# Mutations in an antibody Fv modelled against a DUF4177 protein

The binder covers a surface of the DUF4177 domain-containing protein from an Anaerolineae bacterium that spans an acidic helix, arginine-bearing strands and neighbouring loops. All structures and outcomes here are computed, not measured.

Target: MMKAHFHVPYSPEQPTVEHVESPIIYQREPLIWRYKLLTRDLDKHDTPPSEAELNELGAEGWEIAGIVAHGSRVYVYLKRVVS

Starting design: VH: DVQLQESGPSLVKPSQTLSLTCSVTGDSITGGAWSWIRKFPGNRLEYMGYVYAGNGTNYNPSLKSRISITRDTSKNQYYLDLNSVTTEDTATYYCANTLLEYWGQGTLVTVSA VL: DIVLTQSPATLSVTPGNSVSLSCRASQSINEDLHWYQQKSHESPRLLIKYASYRHSGIPSRFRGRGRGTRFRLSINSVETEDFGMYFCQQDYTKPWTFGGGTKLEIK

Here is the predicted structure of the unmutated complex.
């Protein structure tokens, strides 16, 4: 589901510093995100998330927002739109 | 607009397989996941499981040995098979998308000798 | 399994008054708690997502709050179309589970 952009009318710029009250704004609601963190500790016989595990999360609407590795740990941040 | 509609028999005998179809219009089932939920007499709801791409499924462990959820993307339909039913499987069965935003109207299935 | 306990089981109210429904989780589910309404002979209708976000088209008299284990749904100035069953549902930990419901009925 796509949200509308901030809208300004028609591109030949308004000559108008005179109507400085506000731009015309036809905007969608901002996206609101939920986050999930998967933590794996490779020293404790964990593995990074498998392709199958990620595909299941994807079917539930999660997508990867970022991955961080530090020492023996892998942190996978996932995000999903609330709306 | 997404619409879901359940179909199938309303009466099933004990020990048989309960089989239901969910027909989806207004969206393709090739993406996302597609769920079955049931409501028992007395208003208890149970999430049964879902199906997604690549024959991927997730089932409520209470049903895992008896439940199968499959799909046919060419018909835009997905299916519930619940094996070896007893009278305790009498419920209204709903199909829904994964986020439970769109629900079918529900179909009552009675399990009786 | 995460048990969601809804209270009260039945709540009688005169239209125009406000009510608050409770859902308690057996362990923390963060904000992954959703509210549904089900009227007689209808399918469930999503009201509130993630404890506090109204689903599209839901009147502003419905408000949700909570985090962790304690959640509430408030209905300000109950209208006659609001009577029916209300369920909470969690999707934090599988299996996903529902509460036992609160029946909202006319006093």
């Amino acid at each position: 589901m796509m949200k509308a952009h901030f809208h300004v009318p028609y591109s030949p710029e308004q000559p108008t510093v005179e109507h400085v009250e506000s731009p015309i704004i036809y905007q969608r609601e901002p996206l609101i995100w939920r986050y999930k963190l998967l933590t794996r500790d490779l020293d404790k016989h964990d593995t990074p998330p498998s392709e199958a595990e990620l595909n299941e999360l994807g079917a539930e609407g999660w997508e990867i927002a970022g991955i961080v590795a530090h020492g023996s740990r892998v942190y996978v941040y996932l995000k999903r739109v609330v709306s | 607009d997404v619409q879901l509609q359940e179909s199938g028999p309303s009466l099933v005998k004990p020990s048989q397989t309960l089989s239901l179809t969910c027909s989806v219009t207004g969206d393709s089932i090739t993406g996302g996941a597609w769920s079955w939920i049931r409501k028992f007499p007395g208003n208890r709801l149970e999430y049964m499981g879902y199906v997604y791409a690549g024959n991927g499924t997730n089932y409520n462990p209470s049903l895992k040995s008896r439940i199968s959820i499959t799909r046919d993307t060419s018909k835009n339909q997905y299916y519930l098979d619940l094996n070896s039913v007893t009278t305790e499987d009498t419920a209204t069965y709903y199909c829904a998308n994964t986020l439970l935003e769109y629900w079918g109207q529900g179909t009552l299935v009675t399990v009786s000798a | 399994d995460i048990v969601l306990t809804q209270s009260p089981a039945t709540l009688s109210v005169t239209p125009g008054n406000s009510v608050s429904l409770s859902c308690r989780a057996s362990q923390s589910i963060n904000e992954d708690l959703h509210w549904y309404q089900q009227k007689s002979h209808e399918s469930p209708r999503l009201l509130i997502k993630y404890a506090s976000y109204r689903h599209s088209g839901i009147p502003s008299r419905f408000r949700g709050r909570g985090r962790g284990t304690r959640f509430r749904l408030s209905i300000n100035s109950v209208e006659t179309e609001d009577f029916g069953m209300y369920f909470c549902q969690q999707d934090y930990t599988k299996p996903w589970t529902f509460g036992g419901g609160t029946k909202l009925e006319i006093k």

Binder residues are marked VH or VL and numbered sequentially along each chain; unmarked residues belong to the target. Initially VH faces helix residues Glu56, Ala59 and Glu60, while VL meets Arg34, Arg80, Ile32 and Val82 and also reaches the helix. Each variant is made from the running best.

(1) With VH tyrosine 50 to phenylalanine and VL asparagine 30 to tryptophan, predicted binding is far inferior to the starting design's. In CDR-H2, VH Tyr50 hydrogen-bonds to Glu56 and Glu60 through a hydroxyl that phenylalanine lacks, while VL Asn30 in CDR-L1 has no stable contact. The variant cannot be placed reliably, and neither mutation can be singled out.

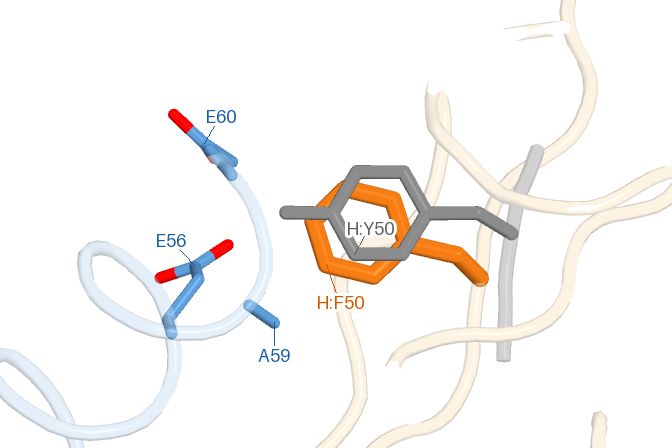
VH tyrosine 50 to phenylalanine beside Glu56, Ala59 and Glu60, with the old side chain gray, the new one orange and target residues blue. The close-ups each come from a single predicted structure, whose polar contacts are dashed; the discussion ignores those that don't recur across predictions.

(2) Combining VH leucine 99 to phenylalanine with VL tryptophan 96 to tyrosine likely disfavors complex formation. VH Leu99 in CDR-H3 grazes Glu60 and Arg80, and VL Trp96 in CDR-L3 rests against Glu60. The new rings' positions are uncertain, so contacts offer no explanation.

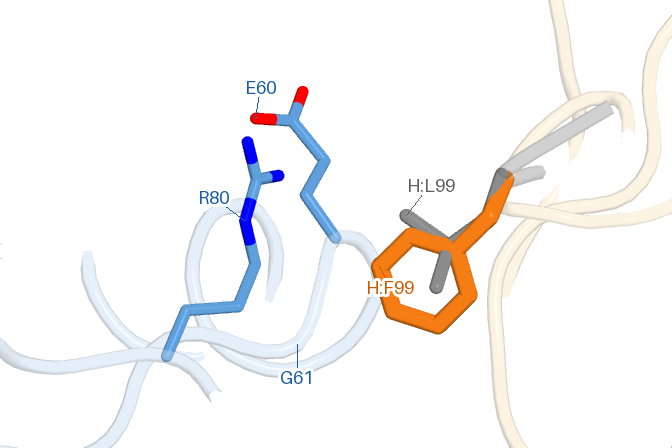
VH leucine 99 to phenylalanine near Glu60 and Arg80.

(3) The variant with VL tyrosine 50 to glycine and VL tryptophan 96 to tyrosine is predicted to underperform the running best by a wide margin. Glycine removes a CDR-L2 side chain that lies against Arg34 and Val82 and hydrogen-bonds to Arg80. No dependable model shows whether anything compensates.

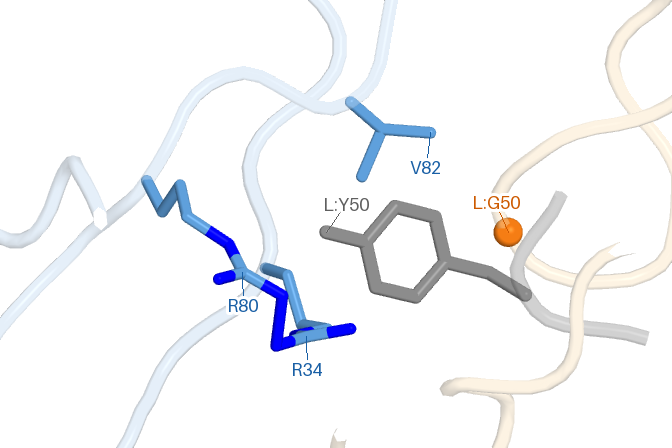
VL tyrosine 50 to glycine near Arg34, Arg80 and Val82.

(4) For VL aspartate 32 to asparagine with VL tyrosine 92 to tryptophan, the computed verdict is detrimental. The CDR-L1 salt bridge from VL Asp32 to Arg34 disappears, and the asparagine only brushes Arg80. VL Trp92 in CDR-L3 skims Tyr35 and Lys36, adding little to the tyrosine's faint Lys36 contact. An ion pair seems to be surrendered without replacement.

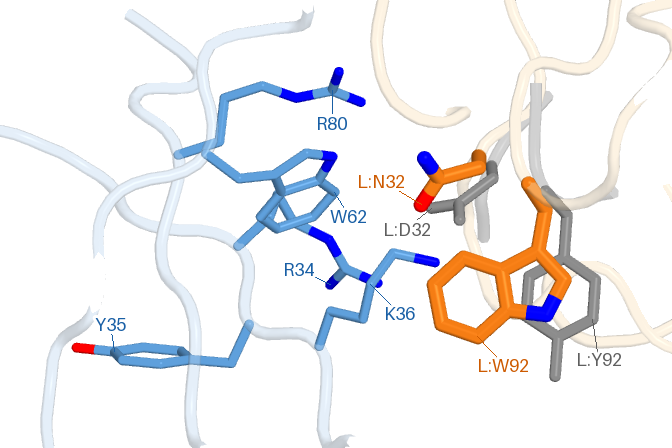
VL aspartate 32 to asparagine and tyrosine 92 to tryptophan near Arg34, Tyr35, Lys36 and Arg80.

(5) With VL aspartate 32 to leucine, tyrosine 50 to glycine and tyrosine 53 to phenylalanine, predicted binding is superior. VL Leu32 trades the salt bridge for packing against Arg34 and Trp62. The VL Gly50 backbone hydrogen-bonds to Arg34, and VL Phe53 in CDR-L2 keeps Ile32 and Val82 while adding Ser83. New hydrogen bonds also join VL Ser52 to Arg34 and the VL Tyr92 backbone to Lys36.

Removing the VL Tyr50 ring may let Arg34 settle against the loop, although the same glycine is part of variant 3, so credit stays with the set. All three mutations are carried forward.

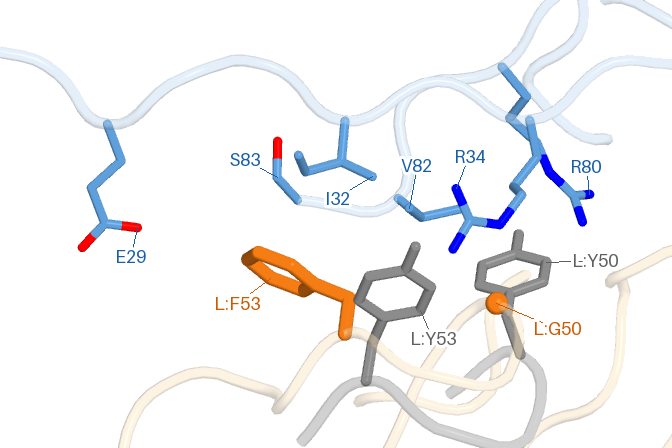
VL tyrosine 53 to phenylalanine and tyrosine 50 to glycine near Ile32, Arg34, Val82 and Ser83.

(6) Together, VH threonine 98 to phenylalanine, VL lysine 49 to arginine and VL aspartate 91 to glutamate likely disfavor complex formation strongly. VH Phe98 in CDR-H3 presses on Glu60, which threonine only grazed. Framework residue VL Arg49 loses lysine's hydrogen bond to the Val82 backbone and approaches Arg80. VL Glu91 in CDR-L3 keeps the Arg80 salt bridge but nears Glu60. Like-charge repulsion is a plausible cause, and VH also loses contacts with Glu56, Ala59 and Arg80.

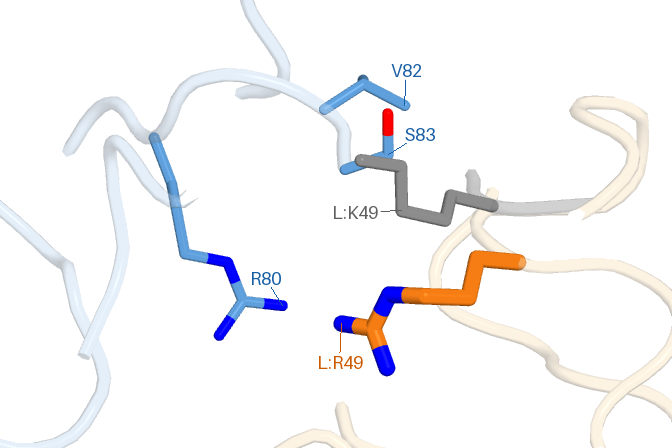
VL lysine 49 to arginine near Arg80, Val82 and Ser83.

(7) The variant with VL glycine 50 to glutamine and VL phenylalanine 53 to histidine is predicted to fall far below the running best. Glutamine lies against Arg34 in place of the backbone hydrogen bond. Histidine bonds to Arg34 and retains Ile32 and Val82 but loses Ser83. VL Leu32 parts from Arg34, and VH contacts with Glu56 and Arg80 are lost, suggesting a wider shift in fit.

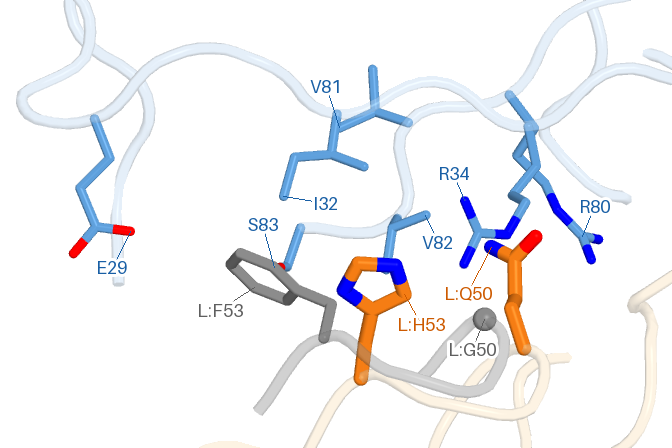
VL phenylalanine 53 to histidine and glycine 50 to glutamine near Ile32, Arg34, Val82 and Ser83.

(8) For VL lysine 49 to leucine, the computed verdict is strongly detrimental. Lysine lies along Val82 and donates a hydrogen bond to its backbone, which leucine's side chain cannot do. No reliable complex emerges, but this isolated mutation suggests that the bond matters, consistent with its loss in variant 6.

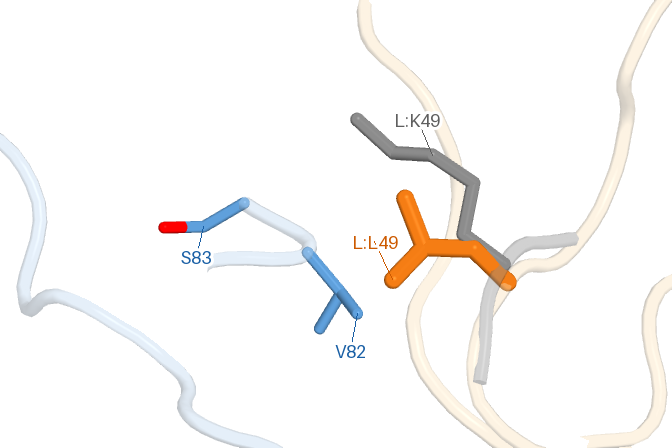
VL lysine 49 to leucine near Val82 and Ser83, with the variant laid onto the earlier design's pose.

(9) With VH alanine 33 to arginine and VH tyrosine 52 to threonine, predicted binding is far inferior. VH Ala33 in CDR-H1 sits against Ala59, and VH Tyr52 in CDR-H2 covers Glu56 and Ala59. Arginine may crowd the helix and threonine may cover too little, though the variant's placement is unresolved.

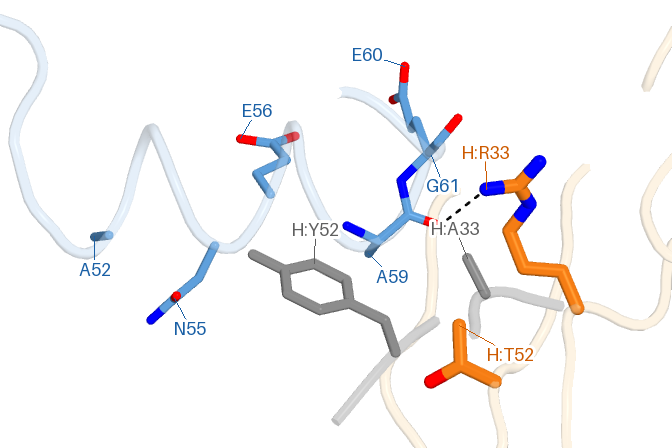
VH alanine 33 to arginine and tyrosine 52 to threonine near Glu56, Ala59 and Glu60.

(10) Pairing VH tyrosine 52 to leucine with VL aspartate 91 to serine likely disfavors complex formation heavily. The pair removes both the ring over Glu56 and Ala59 and the charge that pairs with Arg80. Either loss could matter, and no trustworthy arrangement is obtained.

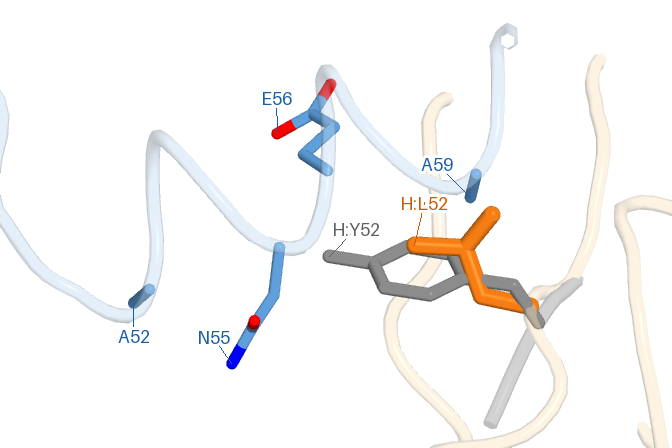
VH tyrosine 52 to leucine near Glu56 and Ala59, with the variant laid onto the earlier design's pose.

(11) The variant with VH tyrosine 50 to phenylalanine, VH tyrosine 52 to phenylalanine and VL glycine 50 to leucine is predicted to trail the running best badly. Both tyrosines lose their hydroxyls beside the acidic helix, and leucine adds bulk where the VL backbone meets Arg34. The modelled complex is too uncertain to separate these effects.

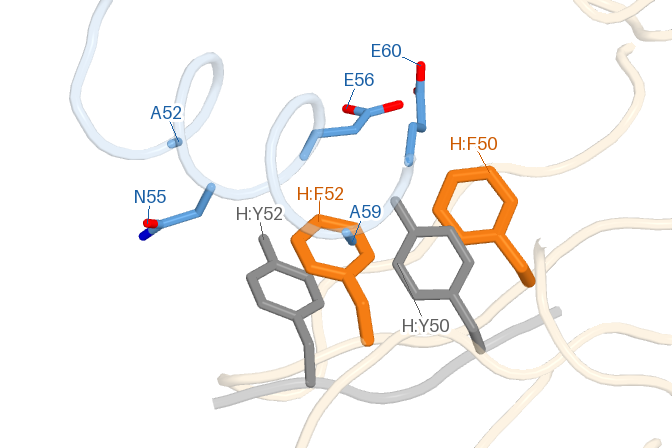
VH tyrosines 52 and 50 to phenylalanine near Glu56, Ala59 and Glu60.

(12) For VH threonine 98 to phenylalanine with VL tryptophan 96 to histidine, the computed verdict is detrimental. VH Phe98 again meets Glu60, but the smaller VL His96 loses tryptophan's contact there. Contacts from VH Tyr50 to Glu56, VH Leu99 to Arg80 and VL Leu32 to Arg34 also lapse, probably outweighing the added packing.

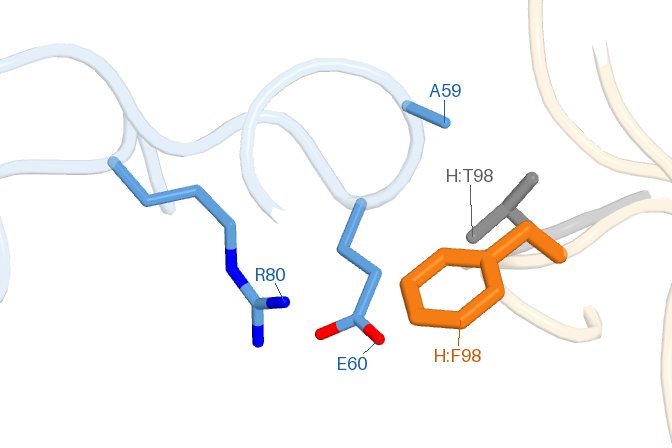
VH threonine 98 to phenylalanine near Ala59, Glu60 and Arg80.

(13) With VH alanine 33 to tryptophan, predicted binding is far inferior. A large indole replaces the methyl group against Ala59, and no convincing complex forms in the model. Together with variant 9, this suggests little room beside the helix.

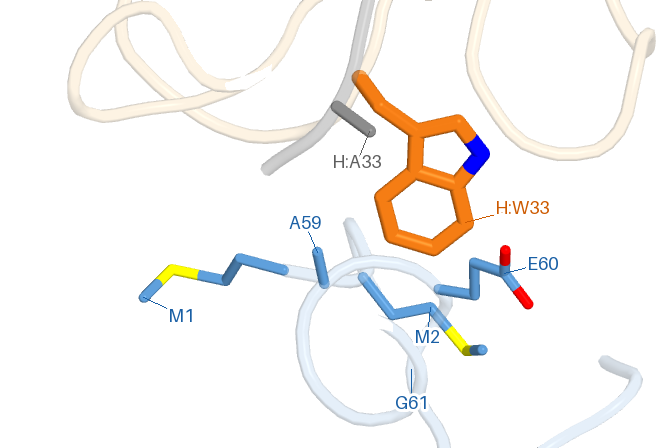
VH alanine 33 to tryptophan near Ala59 and Glu60.

(14) Combining VH tyrosine 50 to phenylalanine with VL tryptophan 96 to tyrosine likely favors complex formation. VH Phe50 gives up its hydrogen bonds but lies against Glu56 and Glu60. VL Tyr96 keeps the packing at Glu60 and adds a hydrogen bond, while VH Tyr52 now bonds to Glu56. VL Leu32 and the VL Asp91 backbone also engage Lys36.

Other hydroxyls thus appear to take over at the glutamates. Each mutation appears earlier in poorer variants with different partners, so the benefit may depend on the pairing or the remodelled VL. Both are carried forward.

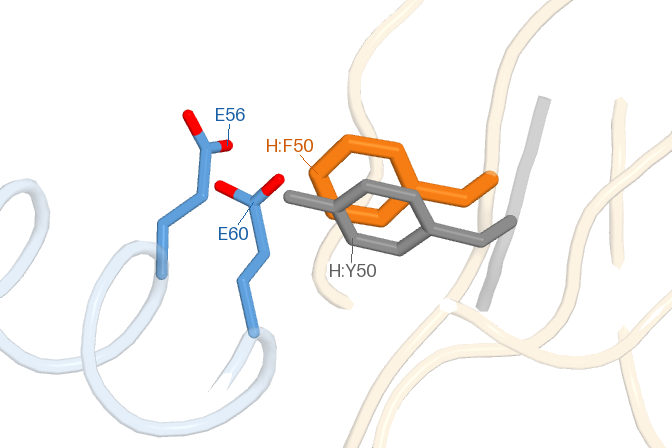
VH tyrosine 50 to phenylalanine beside Glu56 and Glu60.

(15) The VL asparagine 30 to tryptophan variant is predicted to outperform the running best. Asparagine only brushes Tyr35, whereas the indole spreads across Tyr35, Lys36, Leu37 and Tyr77, plausibly burying nonpolar strand surface. The mutation is isolated here and is kept; variant 1 contains it in a different background, with VH Phe50 but without VL Tyr96.

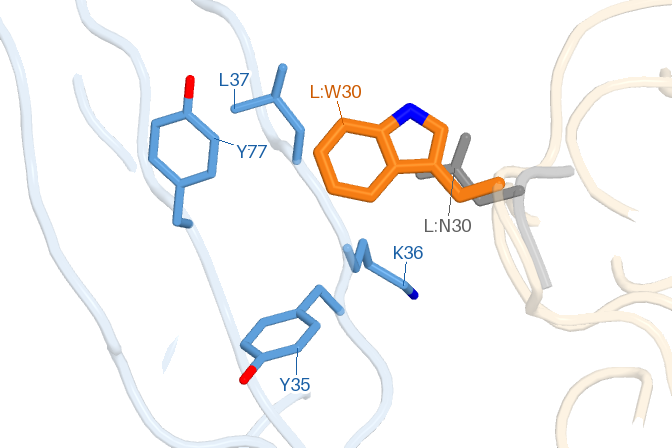
VL asparagine 30 to tryptophan near Tyr35, Lys36, Leu37 and Tyr77.

Variant 15 is the overall best, with a confidently modelled interface and predicted binding far better than the starting design's. It carries VH Phe50 and VL Trp30, Leu32, Gly50, Phe53 and Tyr96.

Final design: VH: DVQLQESGPSLVKPSQTLSLTCSVTGDSITGGAWSWIRKFPGNRLEYMGFVYAGNGTNYNPSLKSRISITRDTSKNQYYLDLNSVTTEDTATYYCANTLLEYWGQGTLVTVSA VL: DIVLTQSPATLSVTPGNSVSLSCRASQSIWELLHWYQQKSHESPRLLIKGASFRHSGIPSRFRGRGRGTRFRLSINSVETEDFGMYFCQQDYTKPYTFGGGTKLEIK

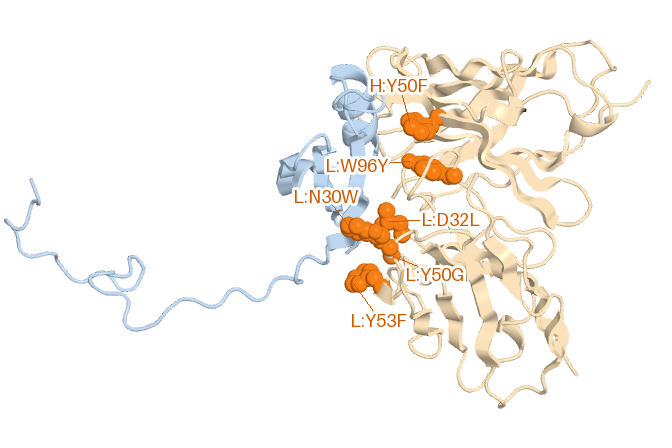
The final complex, with the target pale blue, the binder pale orange and side chains that differ from the start as orange spheres.

At the helix, the predictions favor a small VH residue 33 against Ala59 and aromatic rings with hydrogen-bond donors around Glu56 and Glu60. VH Phe50, Tyr52 and Asn58 and VL Tyr96 supply these, while VL Lys94 pairs with both glutamates.

On the strands and loops, they favor a broad aromatic at VL 30 and the combination of VL Leu32, Gly50 and Phe53 around Arg34 and Val82. They also favor retaining VL Glu31 and Asp91 opposite Arg34 and Arg80, and VL Lys49 at the Val82 backbone. They argue against bulk at VH 33, a restored side chain at VL 50, longer charged residues that approach like charges, and the removal of polar contacts without replacement.